Q: The target is an IS110 family transposase from Desulfobacteraceae.

Target sequence: MEKNNITIGMDLGDQSHIVVVLDKTGEEIEMGSIRNTENSLRKFFSRYKSPTVAIEAGTHSPWISRLLNEIGCTVYVGNPRKLRIIWDSYEKSDKRDARILAMVCRVEPRLL

Starting nanobody, numbered sequentially along its chain: QVQLQESGGGLVQAGGSLRVSCAASGRTISDLNMAWFRQAPGKEREFLAAMFFDGYTYYGDSVRGRFTISRDYAKNSVDLQLDGLRPEDTAVYYCAAGEIDRPVTSPSSVDYWGQGTQVTVSS

Predicted structure:
């Protein structure tokens, strides 16, 4: 089933990435962990039609953003640590950071 | 092909504990995302916990702090420790698996289901 108006936040790691998927209303519908390889990223993102993706700035973000753009995603690169000050104080977690990226991307991507 | 067999369900008193296990065959659990769901009568399947291929764990809000997921490579199994059980935890508990690089936290993302094991919590 094709999913429309999807926003995805991805917290990057060296071996794998944590992703949080929000639907058109901003509700979390899925989350996952993806291997840090081109093939795995292609497989995961093929489930969605032209999603908007926010990723954490870091060592891997240049090549991952290029890959995601190539396959039709709209990509923003941001820093979830700075966004926590705006959104609310909370405990650190890879899943929460991915969620913040997805939420800000959905509401106001210029903050990224 | 992956086959999942749950065990360890049963009757337990409120406040008690139970451990359910899921043995996988056909593939090693290190090549899968593993999860537990439950389904009470008349309700949709509810996500409880996931153990991703890389060891990352995630818990549903309703069971956070009460349930613990773990894996045993030697037995090729994934266990769910159920603590602080309440009558509303009564349900069929399902083992689930999904392919790596896909979500496993919603029923539509699951590739393989077990047959389920009944957990009944008496008041």
């Amino acid at each position: 089933m094709e999913k429309n108006n999807i926003t995805i936040g991805m917290d990057l790691g060296d071996q794998s990435h944590i992703v949080v998927v929000l639907d058109k209303t901003g509700e979390e519908i899925e989350m996952g962990s993806i291997r840090n390889t081109e093939n795995s990223l292609r497989k995961f993102f093929s489930r969605y039609k032209s999603p908007t993706v926010a990723i954490e700035a870091g060592t891997h973000s240049p090549w991952i953003s290029r890959l995601l753009n190539e396959i039709g995603c709209t990509v923003y690169v941001g820093n979830p640590r700075k966004l926590r000050i705006i959104w609310d104080s909370y405990e650190k977690s890879d899943k929460r950071d991915a969620r913040i990226l997805a939420m800000v991307c959905r509401v106001e991507p210029r903050l990224l | 092909q992956v086959q999942l067999q749950e065990s360890g369900g049963g009757l337990v008193q409120a406040g008690g504990s139970l451990r359910v296990s899921c043995a996988a065959s056909g593939r090693t659990i290190s090549d899968l995302n593993m999860a537990w769901f439950r389904q009470a009568p008349g309700k949709e399947r509810e996500f409880l916990a996931a153990m991703f291929f890389d060891g990352y764990t995630y818990y549903g809000d309703s069971v956070r702090g009460r349930f613990t997921i773990s894996r045993d490579y030697a037995k090729n199994s994934v266990d769910l420790q159920l603590d602080g059980l309440r009558p509303e935890d009564t349900a069929v508990y399902y083992c689930a698996a999904g392919e790596i690089d896909r979500p496993v936290t919603s029923p539509s993302s699951v590739d393989y289901w077990g047959q389920g094991t009944q957990v009944t919590v008496s008041s």

A: The structures and outcomes that follow are all computed predictions, with nothing measured in a lab.

Q: After S to E at position 108, how well does the nanobody bind?

A: Probably about as well as before. This CDR3 serine has no steady partner, and glutamate only grazes target K3. Binder Y58 shifts its hydrogen bond from target K95 to E28, and binder Y56 gains contact with target M31. The starting design remains the template, the best so far.

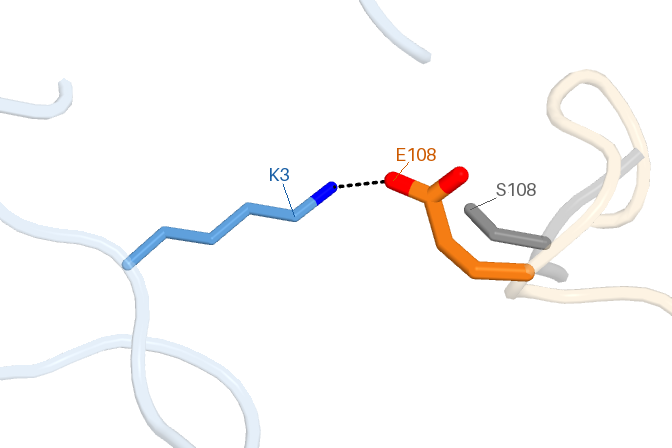
S to E at position 108 near target K3, with the old side chain gray, the new one orange and the target blue. These views use one predicted model apiece and draw its polar contacts as dashes; a bond that most other predictions lack is treated as absent in the text.

Q: What is the expected affinity change for D to H at position 101?

A: A large decrease. In CDR3, D101 rests against target I34 and S40, hydrogen-bonds to S40 and the R35 backbone, and forms a salt bridge with R35. The variant cannot be placed reliably, perhaps because histidine is bulkier and lacks the negative charge.

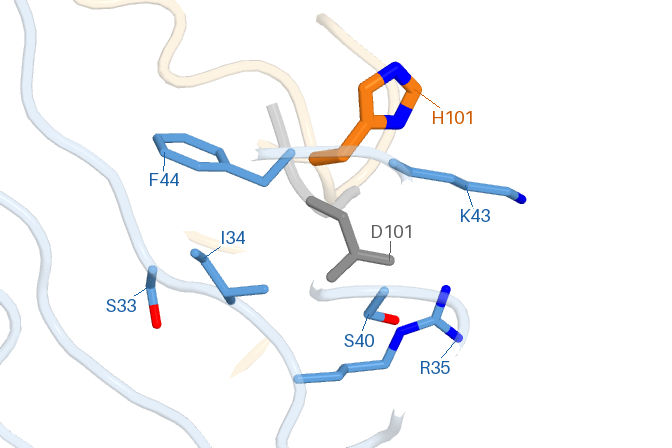
D to H at position 101, overlaid on the template's pose, near target I34, R35 and S40.

Q: What is the expected outcome of I to L at position 100 with S to E at position 108?

A: Probably diminished binding. Binder I100 lies against target R35, while binder S108 has no steady contact. The variant's pose is uncertain, so contacts cannot explain the decline.

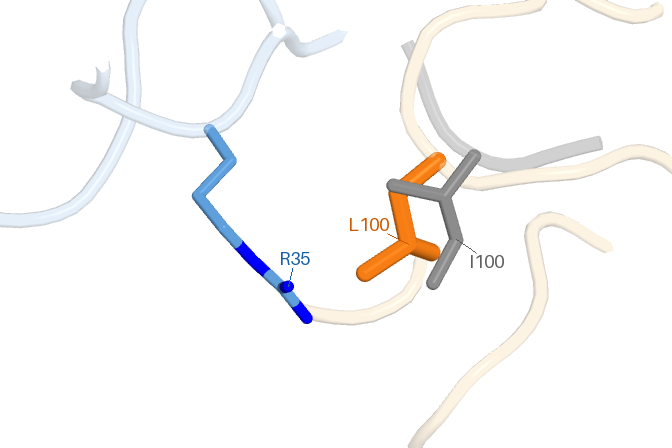
I to L at position 100 beside target R35.

Q: How should Y to F at position 56 with S to G at position 106 rank against the template?

A: Below it in predicted binding. Y56 in CDR2 touches target I18, and S106 in CDR3 skims target I29 and E30. No dependable pose emerges; either the lost hydroxyls or a looser loop could be responsible.

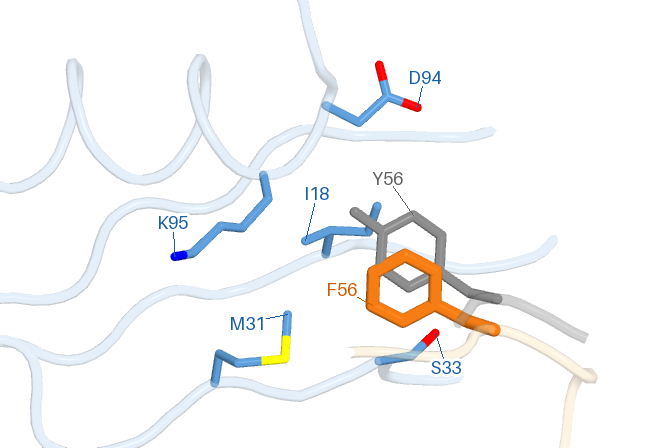
Y to F at position 56 near target I18, M31 and K95.

Q: Does predicted binding survive F to P at position 53 intact?

A: No, it weakens greatly. The F53 ring in CDR2 lies against target S33 and R35. Proline removes that aromatic surface and constrains the backbone, which may be why the variant finds no clear placement.

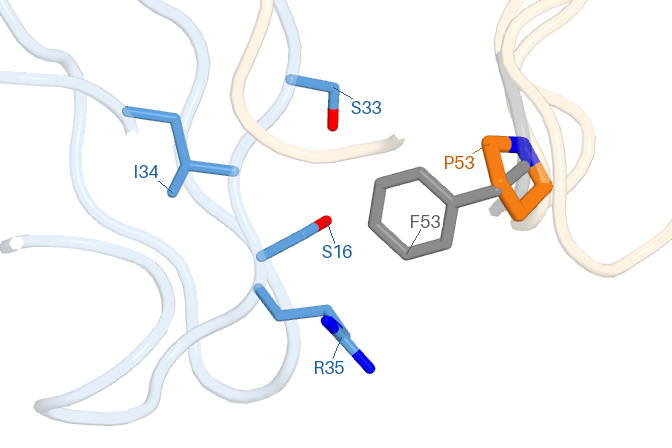
F to P at position 53, overlaid on the template's pose, near target S33 and R35.

Q: Might S to Y at position 109 be expected to make binding poorer?

A: Yes, much poorer binding is expected. Binder S109 only brushes target E30 and R47. A large ring may not fit here, but without a reliable pose that is a guess.

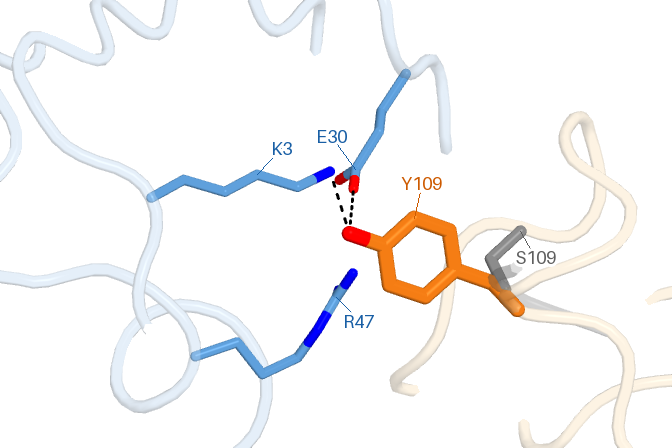
S to Y at position 109 near target K3, E30 and R47.

Q: After F to L at position 52, how well does the nanobody bind?

A: Probably far less well. F52 in CDR2 covers the target strand at M31, G32 and S33, and the variant has no settled pose. Glycine leaves the strand's backbone exposed, which may suit a flat ring better than branched leucine.

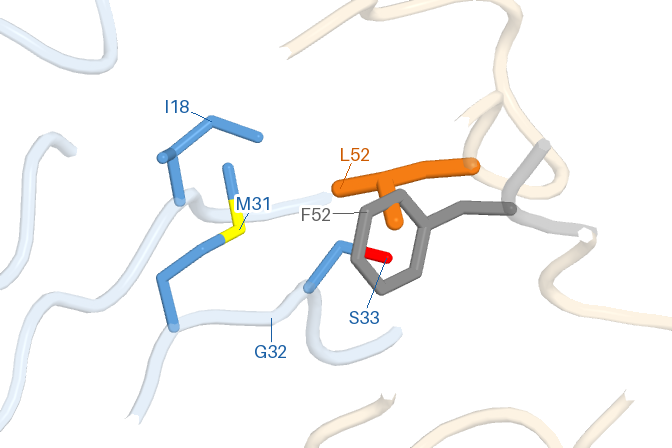
F to L at position 52 near target M31, G32 and S33.

Q: What affinity change is expected for N instead, F to N at position 52?

A: A large decrease, again with no trustworthy pose. Small, polar asparagine presumably cannot replace the ring's broad contact with that strand.

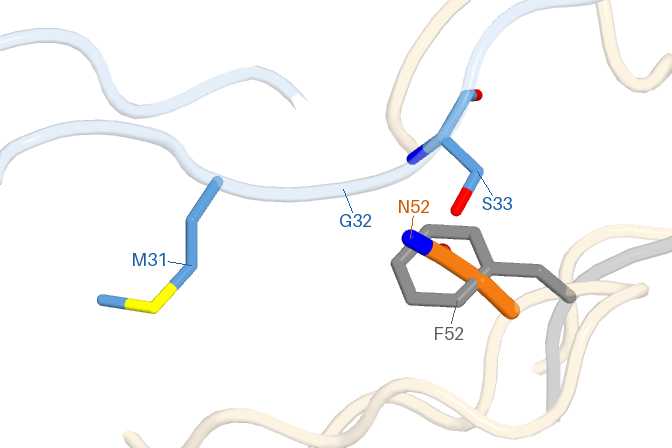
F to N at position 52 near target M31, G32 and S33.

Q: What is the expected outcome of D to Y at position 54 with Y to E at position 58?

A: Probably greatly diminished binding. In CDR2, D54 hydrogen-bonds to target S16 and S33, while Y58 leans on target M31 and K95 and hydrogen-bonds to the latter. The variant's placement is unresolved, and neither substitution can be blamed alone.

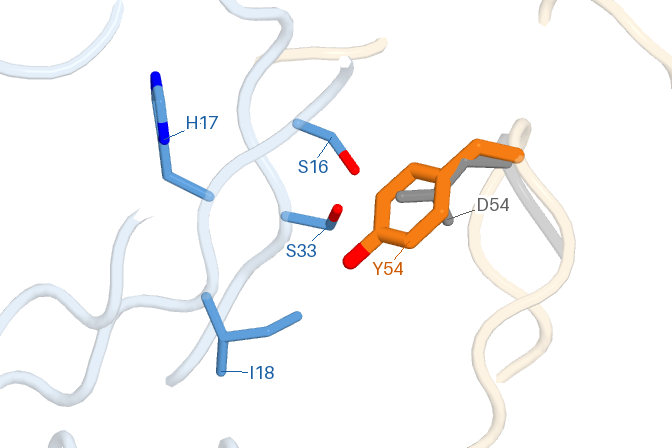
D to Y at position 54, overlaid on the template's pose, near target S16 and S33.

Q: Where should F to V at position 53 rank against the template?

A: Below it in predicted binding, with an uncertain pose. Valine may be too short to cover target S33 and R35 as the ring does. It costs less than proline, plausibly because it disturbs the backbone less.

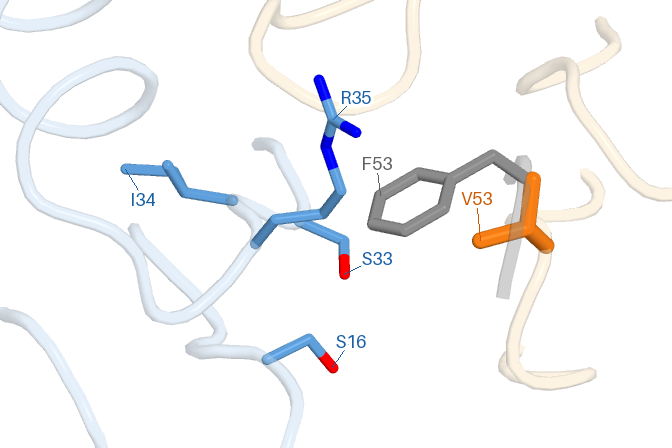
F to V at position 53 near target S33 and R35.

Q: Does predicted binding stay intact after Y to H at position 58 with P to L at position 103?

A: Yes, and it improves. In CDR3, P103 touches target E30, F44 and R47; leucine keeps E30 and F44, leaves R47, and reaches V19, M31 and G32. Binder H58 keeps target M31 but loses K95. Fuller coverage of a largely hydrophobic patch may explain the gain, though the substitutions are not separated here.

Elsewhere, binder F53, Y56 and D101 gain contacts with target S16, M31 and K43, respectively. Binder F52 loses target M31, and binder D101 loses its bonds to target R35. This variant becomes the template.

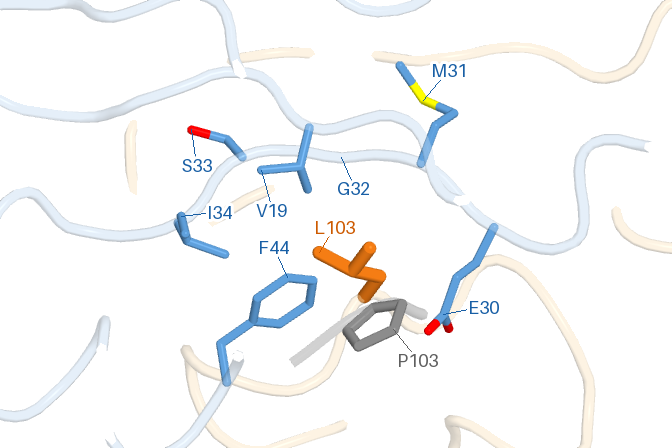
P to L at position 103 near target V19, M31 and F44.

Q: Might F to N at position 52 with T to I at position 105 be expected to bind more poorly?

A: Yes, far poorer binding is expected. Binder F52 now rests on target G32 and S33, and binder T105 lightly touches target E30 and M31. The variant cannot be positioned with confidence. The earlier result for asparagine makes it the likely cause, leaving isoleucine's effect unknown.

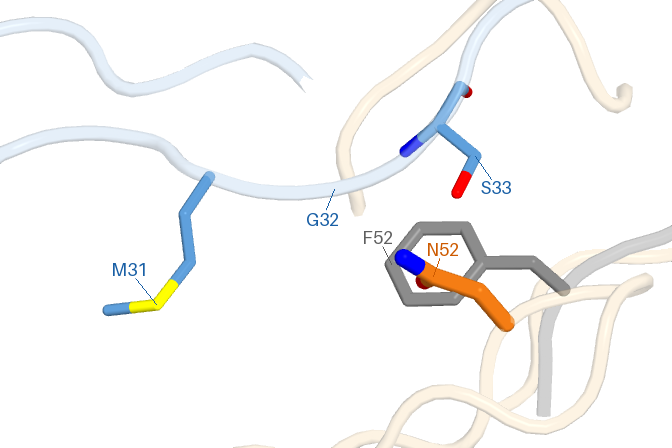
F to N at position 52 beside target M31, G32 and S33.

Q: After I to L at position 100 alone, how well does the nanobody bind?

A: Probably about as well as before. Isoleucine sits against target R35, whereas leucine only grazes I34 and R35. That looser contact seems to cost little here, and the template keeps I100.

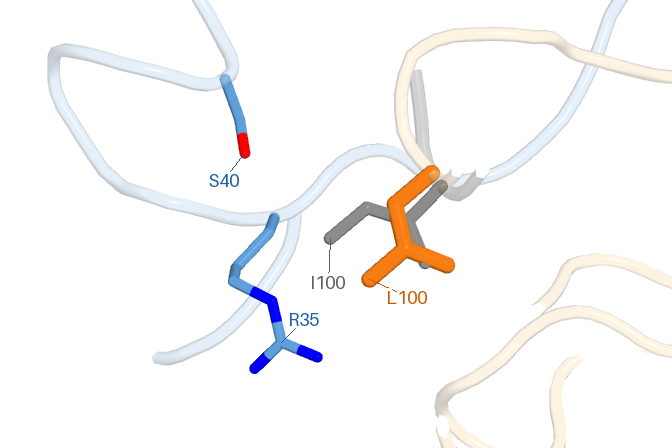
I to L at position 100 near target R35 and S40.

Q: What is the expected affinity change for D to S at position 54 with Y to F at position 56?

A: A large decrease. Serine keeps the hydrogen bond to target S33 but loses the one to S16. Phenylalanine retains tyrosine's contacts with target I18, M31 and S33 and adds G32 and K95. Extra packing apparently cannot make up for the missing carboxylate, the missing tyrosine hydroxyl, or both.

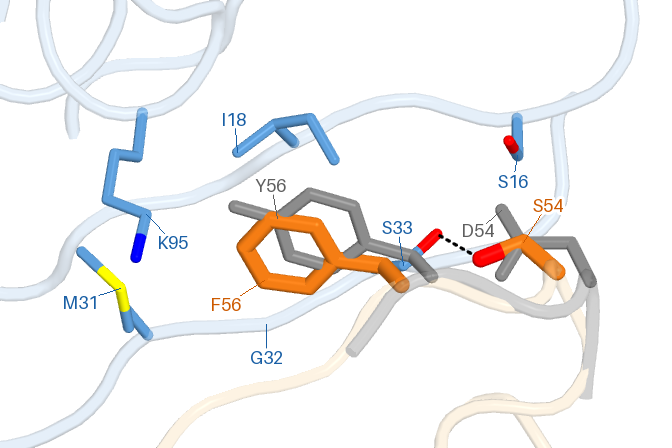
D to S at position 54 and Y to F at position 56 near target S16, I18 and S33.

Q: What is the expected outcome of F to W at position 52?

A: Probably improved binding. Tryptophan keeps target G32 and S33 and regains M31, which binder T105 now also presses against. A broader flat ring seems to cover this strand better, consistent with the losses for leucine and asparagine. W52 joins the template.

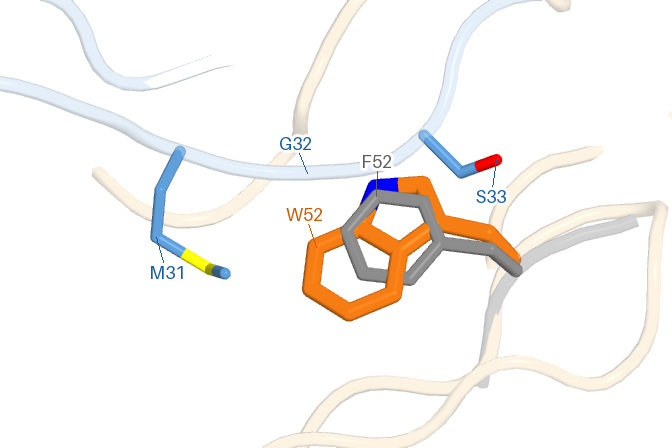
F to W at position 52 near target M31, G32 and S33.

Q: How should I to L at position 100 with L to P at position 103 rank against the template?

A: Far below it in predicted binding. Proline keeps target E30 but gives up V19, M31, G32 and F44. Binder L100 merely skims target S33 and R35, and binder R102 no longer rests against target R47. Since L100 alone changes little on the preceding template, losing L103 is the likelier cause.

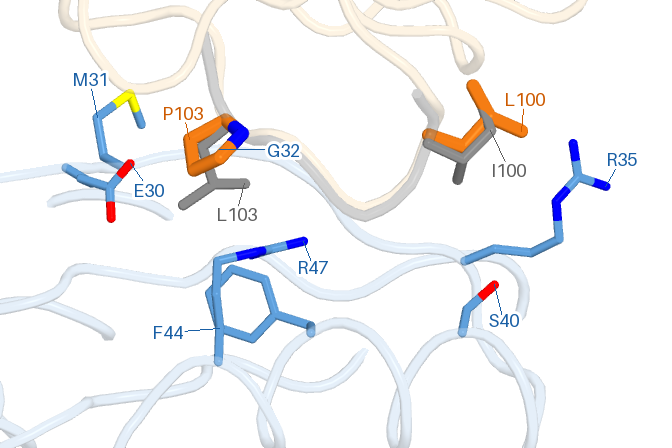
I to L at position 100 and L to P at position 103 near target E30, R35 and F44.

Q: Which design comes out best overall?

A: The one carrying W52, H58 and L103. It is predicted to bind far better than the start, with moderate confidence in the modelled interface.

Its sequence: QVQLQESGGGLVQAGGSLRVSCAASGRTISDLNMAWFRQAPGKEREFLAAMWFDGYTHYGDSVRGRFTISRDYAKNSVDLQLDGLRPEDTAVYYCAAGEIDRLVTSPSSVDYWGQGTQVTVSS

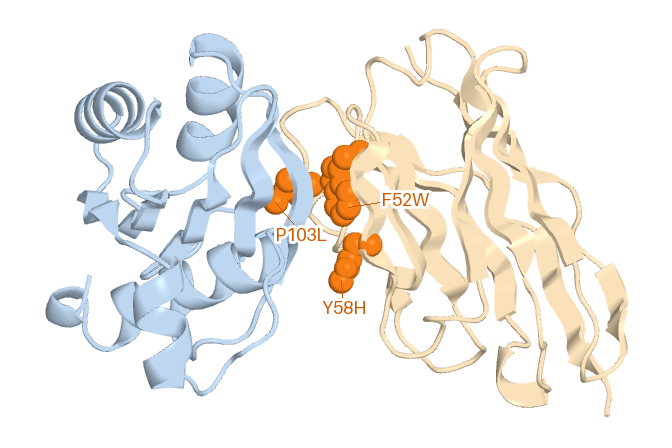
The final complex, with the target pale blue, the binder pale orange and the changed side chains as orange spheres.

Q: What does this target want from a binder?

A: The predictions favor covering the target's M31 to S33 strand with CDR2 and CDR3. In CDR2, that means a broad aromatic at 52 and a ring at 53. Binder D54, bonding to target S16 and S33, and binder Y56, against target I18, also look worth keeping, though that evidence comes from paired substitutions. H58's own contribution is unclear.

In CDR3, they favor leucine at 103, reaching target V19 and F44, and aspartate at 101 among the target's basic residues, where it ends up paired with R47. They disfavor smaller nonaromatic residues at 52 and 53, histidine at 101, tyrosine at 109 and, probably, proline at 103.